Redesigning a nanobody against rat kininogen-1

The target is a cystatin kininogen-type domain of rat kininogen-1.

Target sequence: CNDESLFQAVDTALKKYNAGLKSGNQFVLYQVTEGTKKDGSKTFYSFKYQIKEGNCSVQSGFAWQDCDFKDAEEAATGECTATLEKRRNNKFSIATQICNITPGK

Starting nanobody, numbered sequentially along the chain: QVQLQESGGGLVQAGGSLRLSCAASGYGFSTYVLAWYRQAPGKEREFVAAINTLGNTLYADSVKGRFTISRDNAKNTVYLQMNSLKPEDTAVYYCAAKRWDGLIRYAYWGQGTQVTVSS

Backbone model:
């Protein structure tokens, strides 16, 4: 299911990750590799996504969507897994998120 | 889809100024992040400047204070004002328009315009 809700869940997760960075550049979405939706009394989105270091600092005022990737050899990369609960008005809260970052050369 | 055409390049003495323009055709110019890149002979293309849909700007450290990016959405045009030019600014300058549509990022590029700065 590749819908607006998955995009907004991924955006929420990555913005939260970037907001936790104290310094350096924001990370930019490279791709979503897996995604599932689980409906029940609550709706959850679980996904895996890859990120790469961008060219804009965390203080730049740019959203991650507006940044380009840093040079491939120098860019840090990350593998992230997240589960988010869909709330009303297509908003999300993060249930879990783990990112493993590999530094650039 | 958007098509981009740069203009305004040329030969200029060090310390001089040039203004590059990039005209876009197609729909949705105001929804794209606009950027300038440059490529000198034998080097990889490098980022110069970007301006997002809200008008916020970003510059490479090598051009901060000398170059100014701006956009005119009514004319579908992005500009790069280059002041205090140095020989190391010599390159082909490309404009780019980039936008996310869902989880896919689209990027469109111009053909480039040559800027040569003589000492």
């Amino acid at each position: 299911c590749n819908d607006e809700s998955l995009f907004q869940a991924v955006d929420t997760a990555l913005k939260k990750y970037n907001a936790g960075l104290k310094s350096g550049n924001q990370f930019v979405l490279y791709q979503v590799t897996e995604g599932t939706k689980k409906d029940g009394s609550k709706t959850f989105y679980s996904f895996k996504y890859q990120i790469k270091e961008g060219n804009c600092s965390v203080q730049s005022g740019f959203a991650w969507q507006d940044c380009d990737f840093k040079d491939a050899e120098e860019a840090a990369t990350g593998e992230c897994t997240a589960t988010l609960e869909k709330r009303r008005n297509n908003k999300f809260s993060i249930a879990t998120q783990i990112c493993n970052i590999t530094p650039g050369k | 889809q958007v098509q981009l055409q740069e203009s305004g390049g040329g030969l200029v003495q060090a310390g001089g100024s040039l203004r590059l323009s990039c005209a876009a055709s197609g729909y949705g110019f105001s929804t794209y992040v606009l950027a300038w890149y440059r490529q000198a002979p034998g080097k990889e293309r490098e980022f110069v400047a970007a301006i997002n849909t809200l008008g916020n700007t970003l510059y490479a450290d090598s051009v901060k204070g000398r170059f100014t990016i701006s956009r005119d959405n009514a004319k579908n045009t992005v500009y790069l004002q280059m002041n205090s030019l140095k020989p190391e600014d010599t390159a082909v300058y490309y404009c780019a328009a980039k936008r996310w549509d869902g989880l896919i990022r689209y990027a469109y590029w111009g053909q480039g315009t040559q800027v040569t700065v003589s000492s």

All structures and binding effects here are computed predictions, not measurements.

Q: The binder's V33, in CDR1, rests against target D66, while its L54 and A107 make no lasting contact. Is predicted binding preserved with V33→T, L54→E and A107→D?

A: Yes, essentially preserved. The new threonine hydrogen-bonds to target D66, and neither acidic side chain engages the target. The added bond brings no net gain in this combination, so the starting sequence remains the working design.

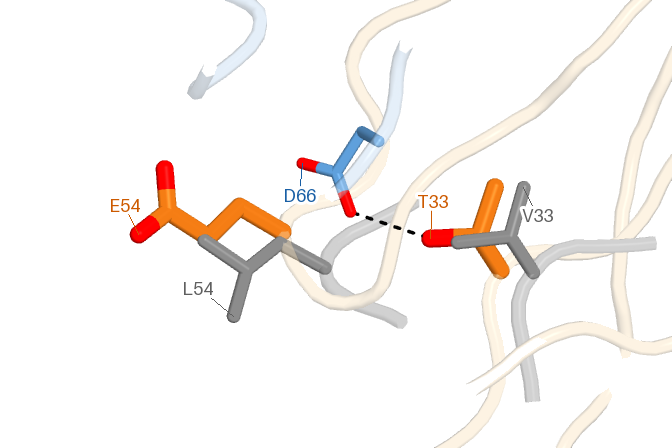
V33→T and L54→E with target D66, showing old side chains in gray, new ones in orange and target residues in blue. These views use one predicted model apiece and draw its polar contacts as dashes; only those that persist from model to model count as bonds in the text.

Q: The binder's V33 and N52 both meet target D66, N52 through a hydrogen bond. Its L58 lies against target N55, C56 and F62, and its L103 against target L6, F7, V10 and V32. After V33→A, N52→D, L58→I and L103→F, how well is it predicted to bind?

A: Probably about as well as before. Binder A33 and I58 keep the same partners, and F103 adds target L29 to its greasy patch. Binder D52 touches target F62 but loses the hydrogen bond and puts a negative charge beside target D66. Gains and losses may cancel, and nothing is carried forward.

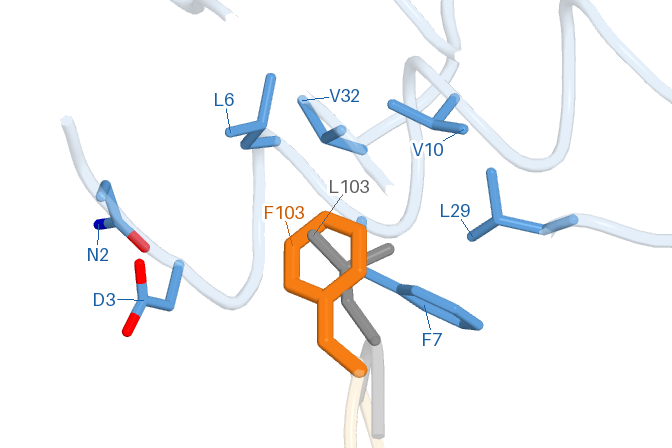
L103→F among target residues including L6, F7, V10, L29 and V32.

Q: Binder V33 contacts target D66, N56 in CDR2 leans on target F62, and G102 in CDR3 only grazes target F7. Are V33→H, N56→L and G102→Y predicted to strengthen binding?

A: No, predicted binding gets much weaker, and the design is dropped. The binder has no reliable placement, so new contacts cannot be read. Histidine may crowd target D66, or tyrosine may disturb a loop that needs glycine's flexibility, but no one substitution can be blamed.

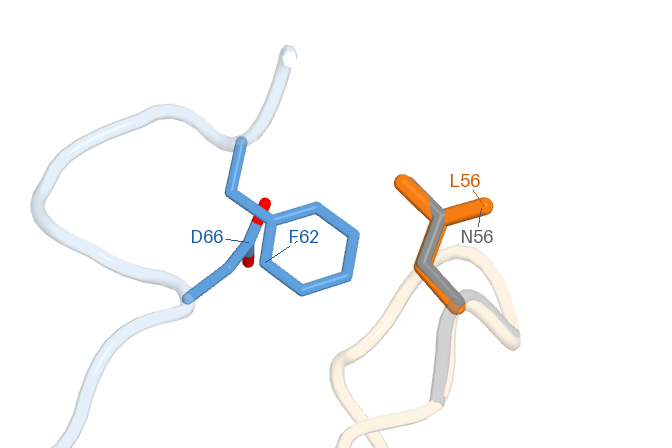
N56→L with target F62 and D66, the old binder overlaid on the new pose.

Q: In the binder's CDR2, N56 and L58 share target F62, and L58 also reaches target N55 and C56. If we introduce N56→R and L58→I, should we expect an improvement?

A: No, expect no meaningful change. Binder R56 lies along target G61 and F62 and hydrogen-bonds to the G61 backbone, while binder K98 adds packing against target D68. However, I58 lacks the contact with target N55, and binder L103 loses target L6. The trade appears even, and the working design stays.

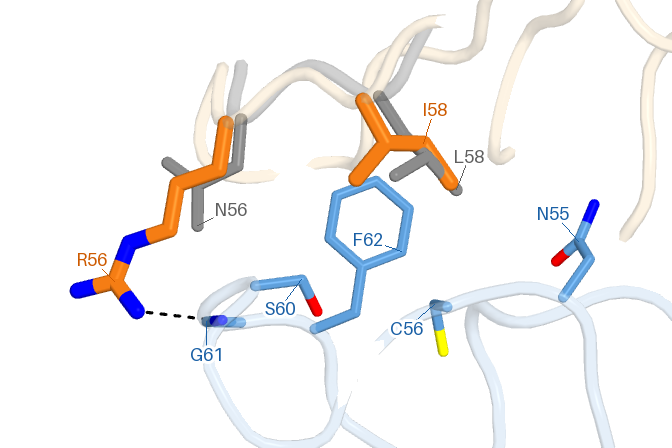
L58→I and N56→R beside target N55, C56, S60, G61 and F62.

Q: The binder's K98 and R105, both in CDR3, form salt bridges with target D68. R105 also hydrogen-bonds to the backbone of target C67, and binder L103 covers the greasy patch. Is a design with K98→F, L103→F and R105→L predicted to bind more strongly than the working design?

A: No, it is predicted to be far weaker, with no trustworthy bound structure, and is set aside. F103 is tolerated in the second design, so the likelier cause is the removal of both positive charges facing target D68.

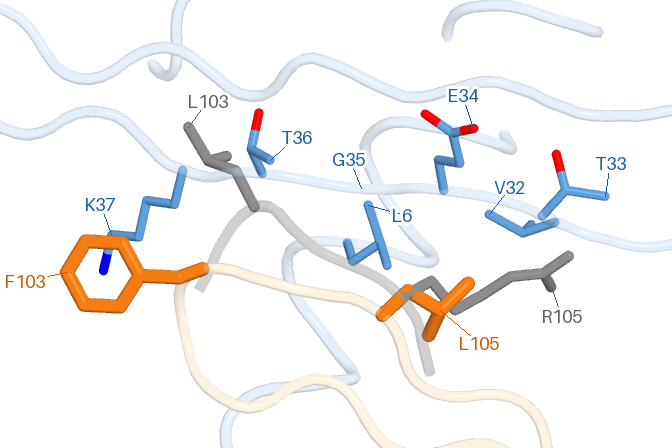
L103→F and R105→L with target L6 and V32 through K37, the old binder overlaid on the new pose.

Q: Binder N52 hydrogen-bonds to target D66, and binder R105 holds target C67 and D68. How would you describe the predicted impact of N52→D and R105→L?

A: Strongly negative, most likely, so neither is kept. L105 has no stable partner, and D52 touches target F62 while bringing a like charge near target D66. Binder L58 loses target N55, and new contacts from CDR3 to target N2 and F7 do not compensate. Since the second design tolerates D52, losing the arginine is the stronger suspect, perhaps made worse by the extra acid.

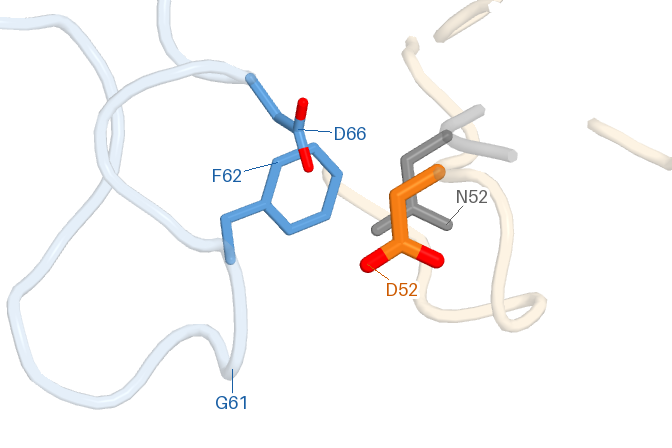
N52→D beside target G61, F62 and D66.

Q: Binder V33 sits against target D66, and binder L103 against target L6, F7, V10 and V32. Is predicted binding preserved with V33→T and L103→F?

A: Preserved and slightly improved in the prediction, and this becomes the working design. Threonine is about the size of valine, and it keeps the packing on target D66 while adding a hydrogen bond. The larger phenylalanine retains leucine's partners and reaches target L29. Either could contribute, although both also appear in designs that show no gain.

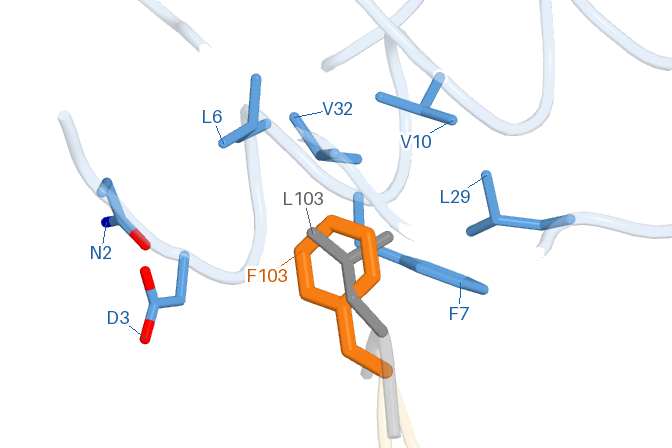
L103→F with target L6, F7, V10, L29, V32 and nearby residues.

Q: Binder T33 now hydrogen-bonds to target D66, binder L58 touches target N55, C56 and F62, and D101 in CDR3 has no regular partner. After T33→V, L58→I and D101→E, how well is the nanobody predicted to bind?

A: Probably better than before. V33 gives up the hydrogen bond but still touches target D66, I58 keeps leucine's partners, and E101 makes no lasting contact. Binder R105 gains packing against target D68. A subtle improvement in fit is possible, but the contacts do not clearly explain the gain. The working design now differs from the start by I58, E101 and F103.

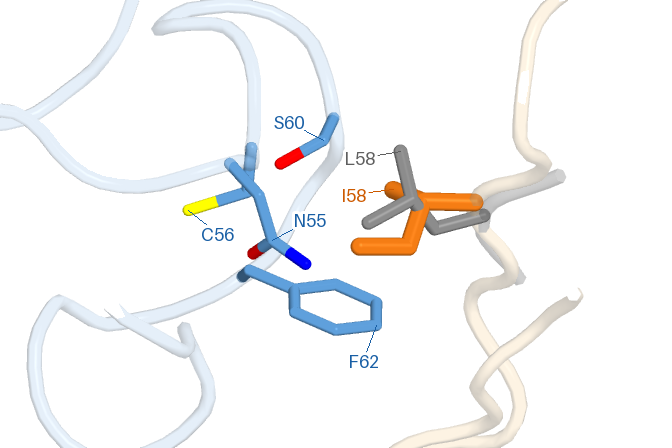
L58→I beside target N55, C56, S60 and F62.

Q: In this working design, V33 meets target D66, N56 lies against target G61 and F62, and K98 pairs with target D68. Are V33→T, N56→R and K98→L predicted to strengthen binding?

A: No, predicted binding gets weaker, and the working design stands. T33 hydrogen-bonds to target D66, but R56 keeps only target F62, and L98 merely brushes target Q65, D66 and C67. Binder N52 and R105 lose their hydrogen bonds to the target backbone at G61 and C67, and R105 shifts its packing from target D68 to F69. In the binder's framework, Y37 presses on target D68 and E44 approaches the like-charged target D71. The lost salt bridge and backbone bonds, with that repulsion, may account for the decline.

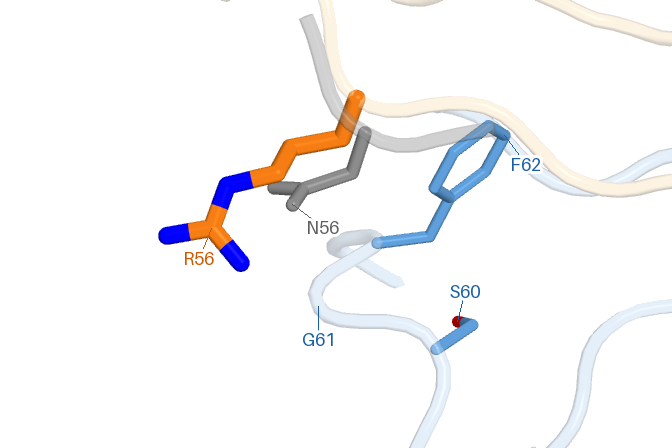
N56→R beside target S60, G61 and F62.

Q: The binder's W100, in CDR3, lies against target L29, W64 and Q65 and hydrogen-bonds to the Q65 backbone. Its V33 touches target D66, and its I58 touches target N55, C56 and F62. If we introduce V33→K, I58→V and W100→T, should we expect an improvement?

A: No, expect a steep decline. No dependable binding arrangement emerges, and the design is discarded. Threonine cannot cover the surface that tryptophan does, which is a plausible cause, though a long lysine at 33 or a smaller side chain at 58 could also hurt.

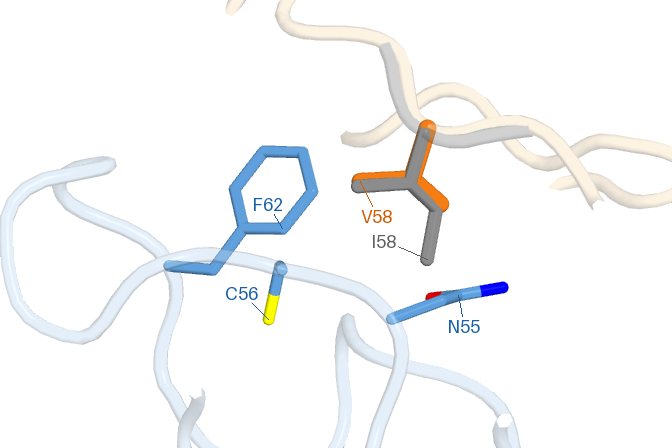
I58→V with target N55, C56 and F62, the old binder overlaid on the new pose.

Q: Binder V33 contacts target D66, N56 contacts target G61 and F62, K98 bridges to target D68, and L54 has no steady partner. Is a design with V33→T, L54→E, N56→R and K98→L predicted to bind more strongly than the working design?

A: No, it is predicted to be weaker and is not kept. T33 gains its hydrogen bond, E54 stays unengaged, R56 retains both partners, and L98 rests on target D66. Binder Y37 and F47 add packing on target D68 and N55, respectively. Yet the lysine's salt bridge and the same backbone bonds disappear, and binder E44 again nears target D71, probably outweighing the added packing.

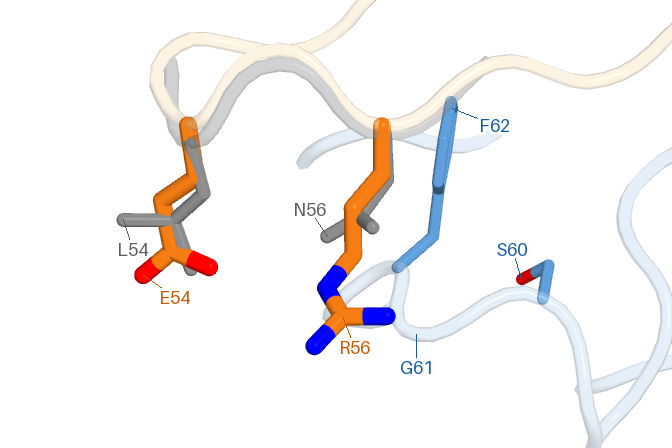
N56→R and L54→E with target S60, G61 and F62.

Q: Binder N56 and I58 flank target F62, W100 covers target L29, W64 and Q65, and G102 skims target F7. What is the predicted impact of N56→T, I58→F, W100→H and G102→V?

A: Very negative, most likely, and the working design is unchanged. The modelled complex is too uncertain to assign contacts. Histidine's smaller ring may be a poor substitute for tryptophan, but extra bulk at 58 and the loss of glycine at 102 are also candidates.

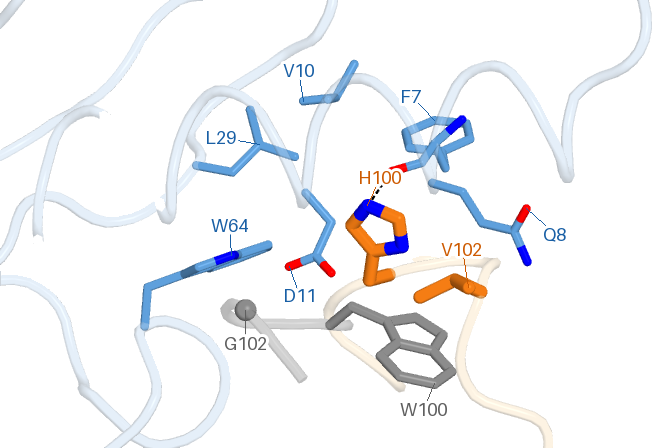
W100→H and G102→V with target residues including F7, V10, L29 and W64, the old binder overlaid on the new pose.

Q: Alongside N56 and I58 at target F62, the binder uses W100 around target W64 and R105 at target C67 and D68. Is predicted binding preserved with N56→M, I58→W, W100→L and R105→N?

A: No, predicted binding is greatly reduced, with no convincing placement on the target, and the design is dropped. Removing a broad aromatic contact and a salt bridge together probably costs too much, and tryptophan at 58 may not fit.

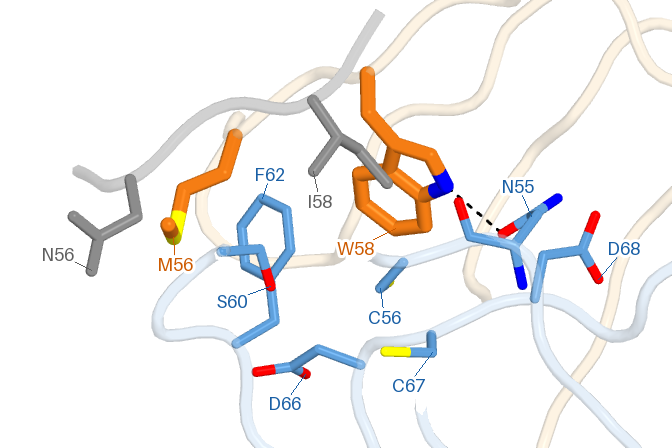
I58→W and N56→M with target residues including N55, C56, F62 and D66, the old binder overlaid on the new pose.

Q: Binder N56 touches target G61 and F62, and binder K98 forms its salt bridge with target D68. After just N56→R and K98→L, how well is the nanobody predicted to bind?

A: Probably a little less well than before, so the pair is not adopted. R56 touches only target F62, and L98 makes only glancing contact. Binder N52 and R105 again lose their bonds to the target backbone, and R105 moves its packing to target F69. R56 appears in an earlier neutral design, which points tentatively to the lost lysine as the cost.

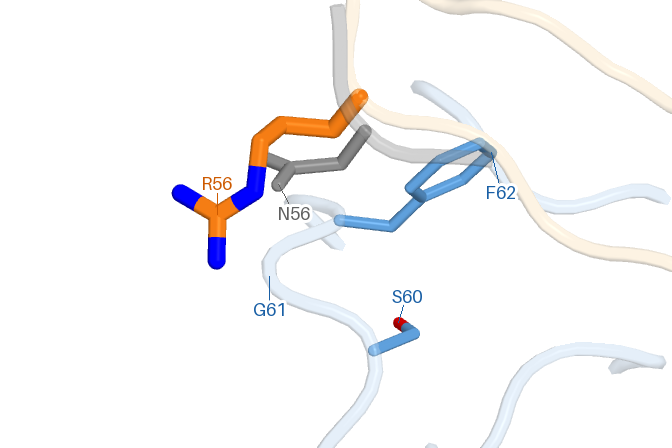
N56→R with target S60, G61 and F62.

Q: Binder V33 rests on target D66, N56 on target G61 and F62, and K98 pairs with target D68, while A107 in CDR3 makes no lasting contact. Are V33→T, N56→R, K98→L and A107→L predicted to strengthen binding?

A: Yes, they strengthen predicted binding, and all four enter the working design. T33 hydrogen-bonds to target D66, L98 lies against that same residue, and R56 rests on target F62. The backbone bonds from binder N52 and R105 are lost again, but R105 keeps its salt bridge to target D68 and touches target F69.

This design differs from the ninth, a predicted loss, only by A107→L, so that substitution makes the difference in this setting. Yet L107 has no steady contact with the target, so its own contacts cannot explain why. It may support the shape of CDR3, perhaps by packing with L98 within the binder.

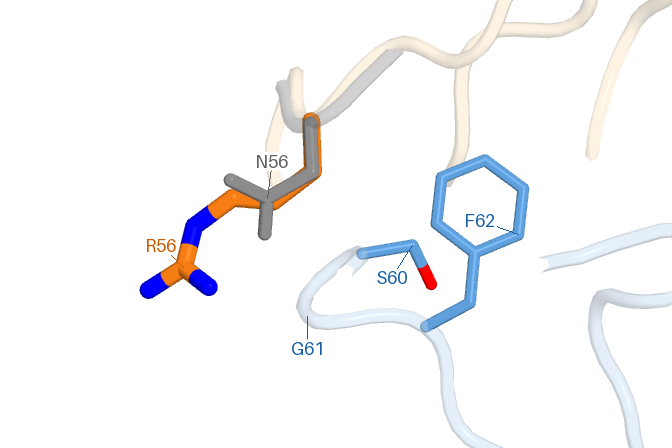
N56→R shown against target S60, G61 and F62.

That design is the best overall, with a confidently modelled interface and far better predicted binding than the start. It carries V33→T, N56→R, L58→I, K98→L, D101→E, L103→F and A107→L.

Final sequence: QVQLQESGGGLVQAGGSLRLSCAASGYGFSTYTLAWYRQAPGKEREFVAAINTLGRTIYADSVKGRFTISRDNAKNTVYLQMNSLKPEDTAVYYCAALRWEGFIRYLYWGQGTQVTVSS

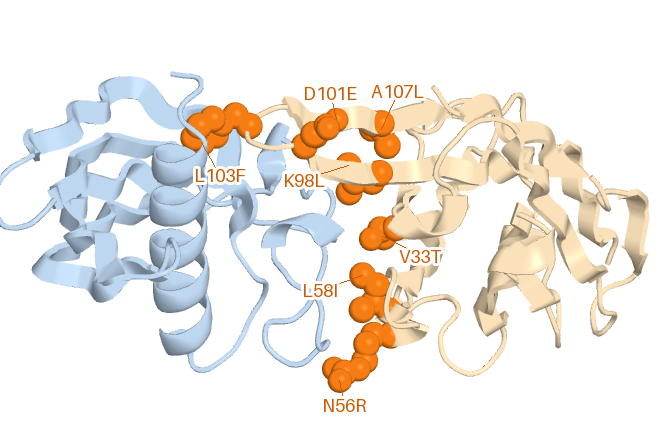
The whole final complex, with the target in pale blue, the binder in pale orange and side chains that differ from the start as orange spheres.

The predictions favor a binder with large aromatic side chains in CDR3: W100 against target L29, W64 and Q65, and F103 on the hydrophobic patch of target L6, F7, V10, L29 and V32, where leucine also serves. Around target F62, they favor binder A50, a medium aliphatic residue such as I58, and either asparagine or arginine at 56.

At the target's acidic stretch, they favor hydrogen-bond donors and a positive charge. Binder N52 and a compact valine or threonine at 33 meet target D66, while binder Y37 hydrogen-bonds to target D68 and R105 forms a salt bridge with it. Lysine at binder position 98 supplies another bridge, and the only improved design with leucine there also has leucine at 107.

The predictions argue against replacing binder W100 or R105, putting a large side chain at 33, or adding bulk at G102. Every design that does one of these fares far worse, though always alongside other substitutions, so each warning is an inference.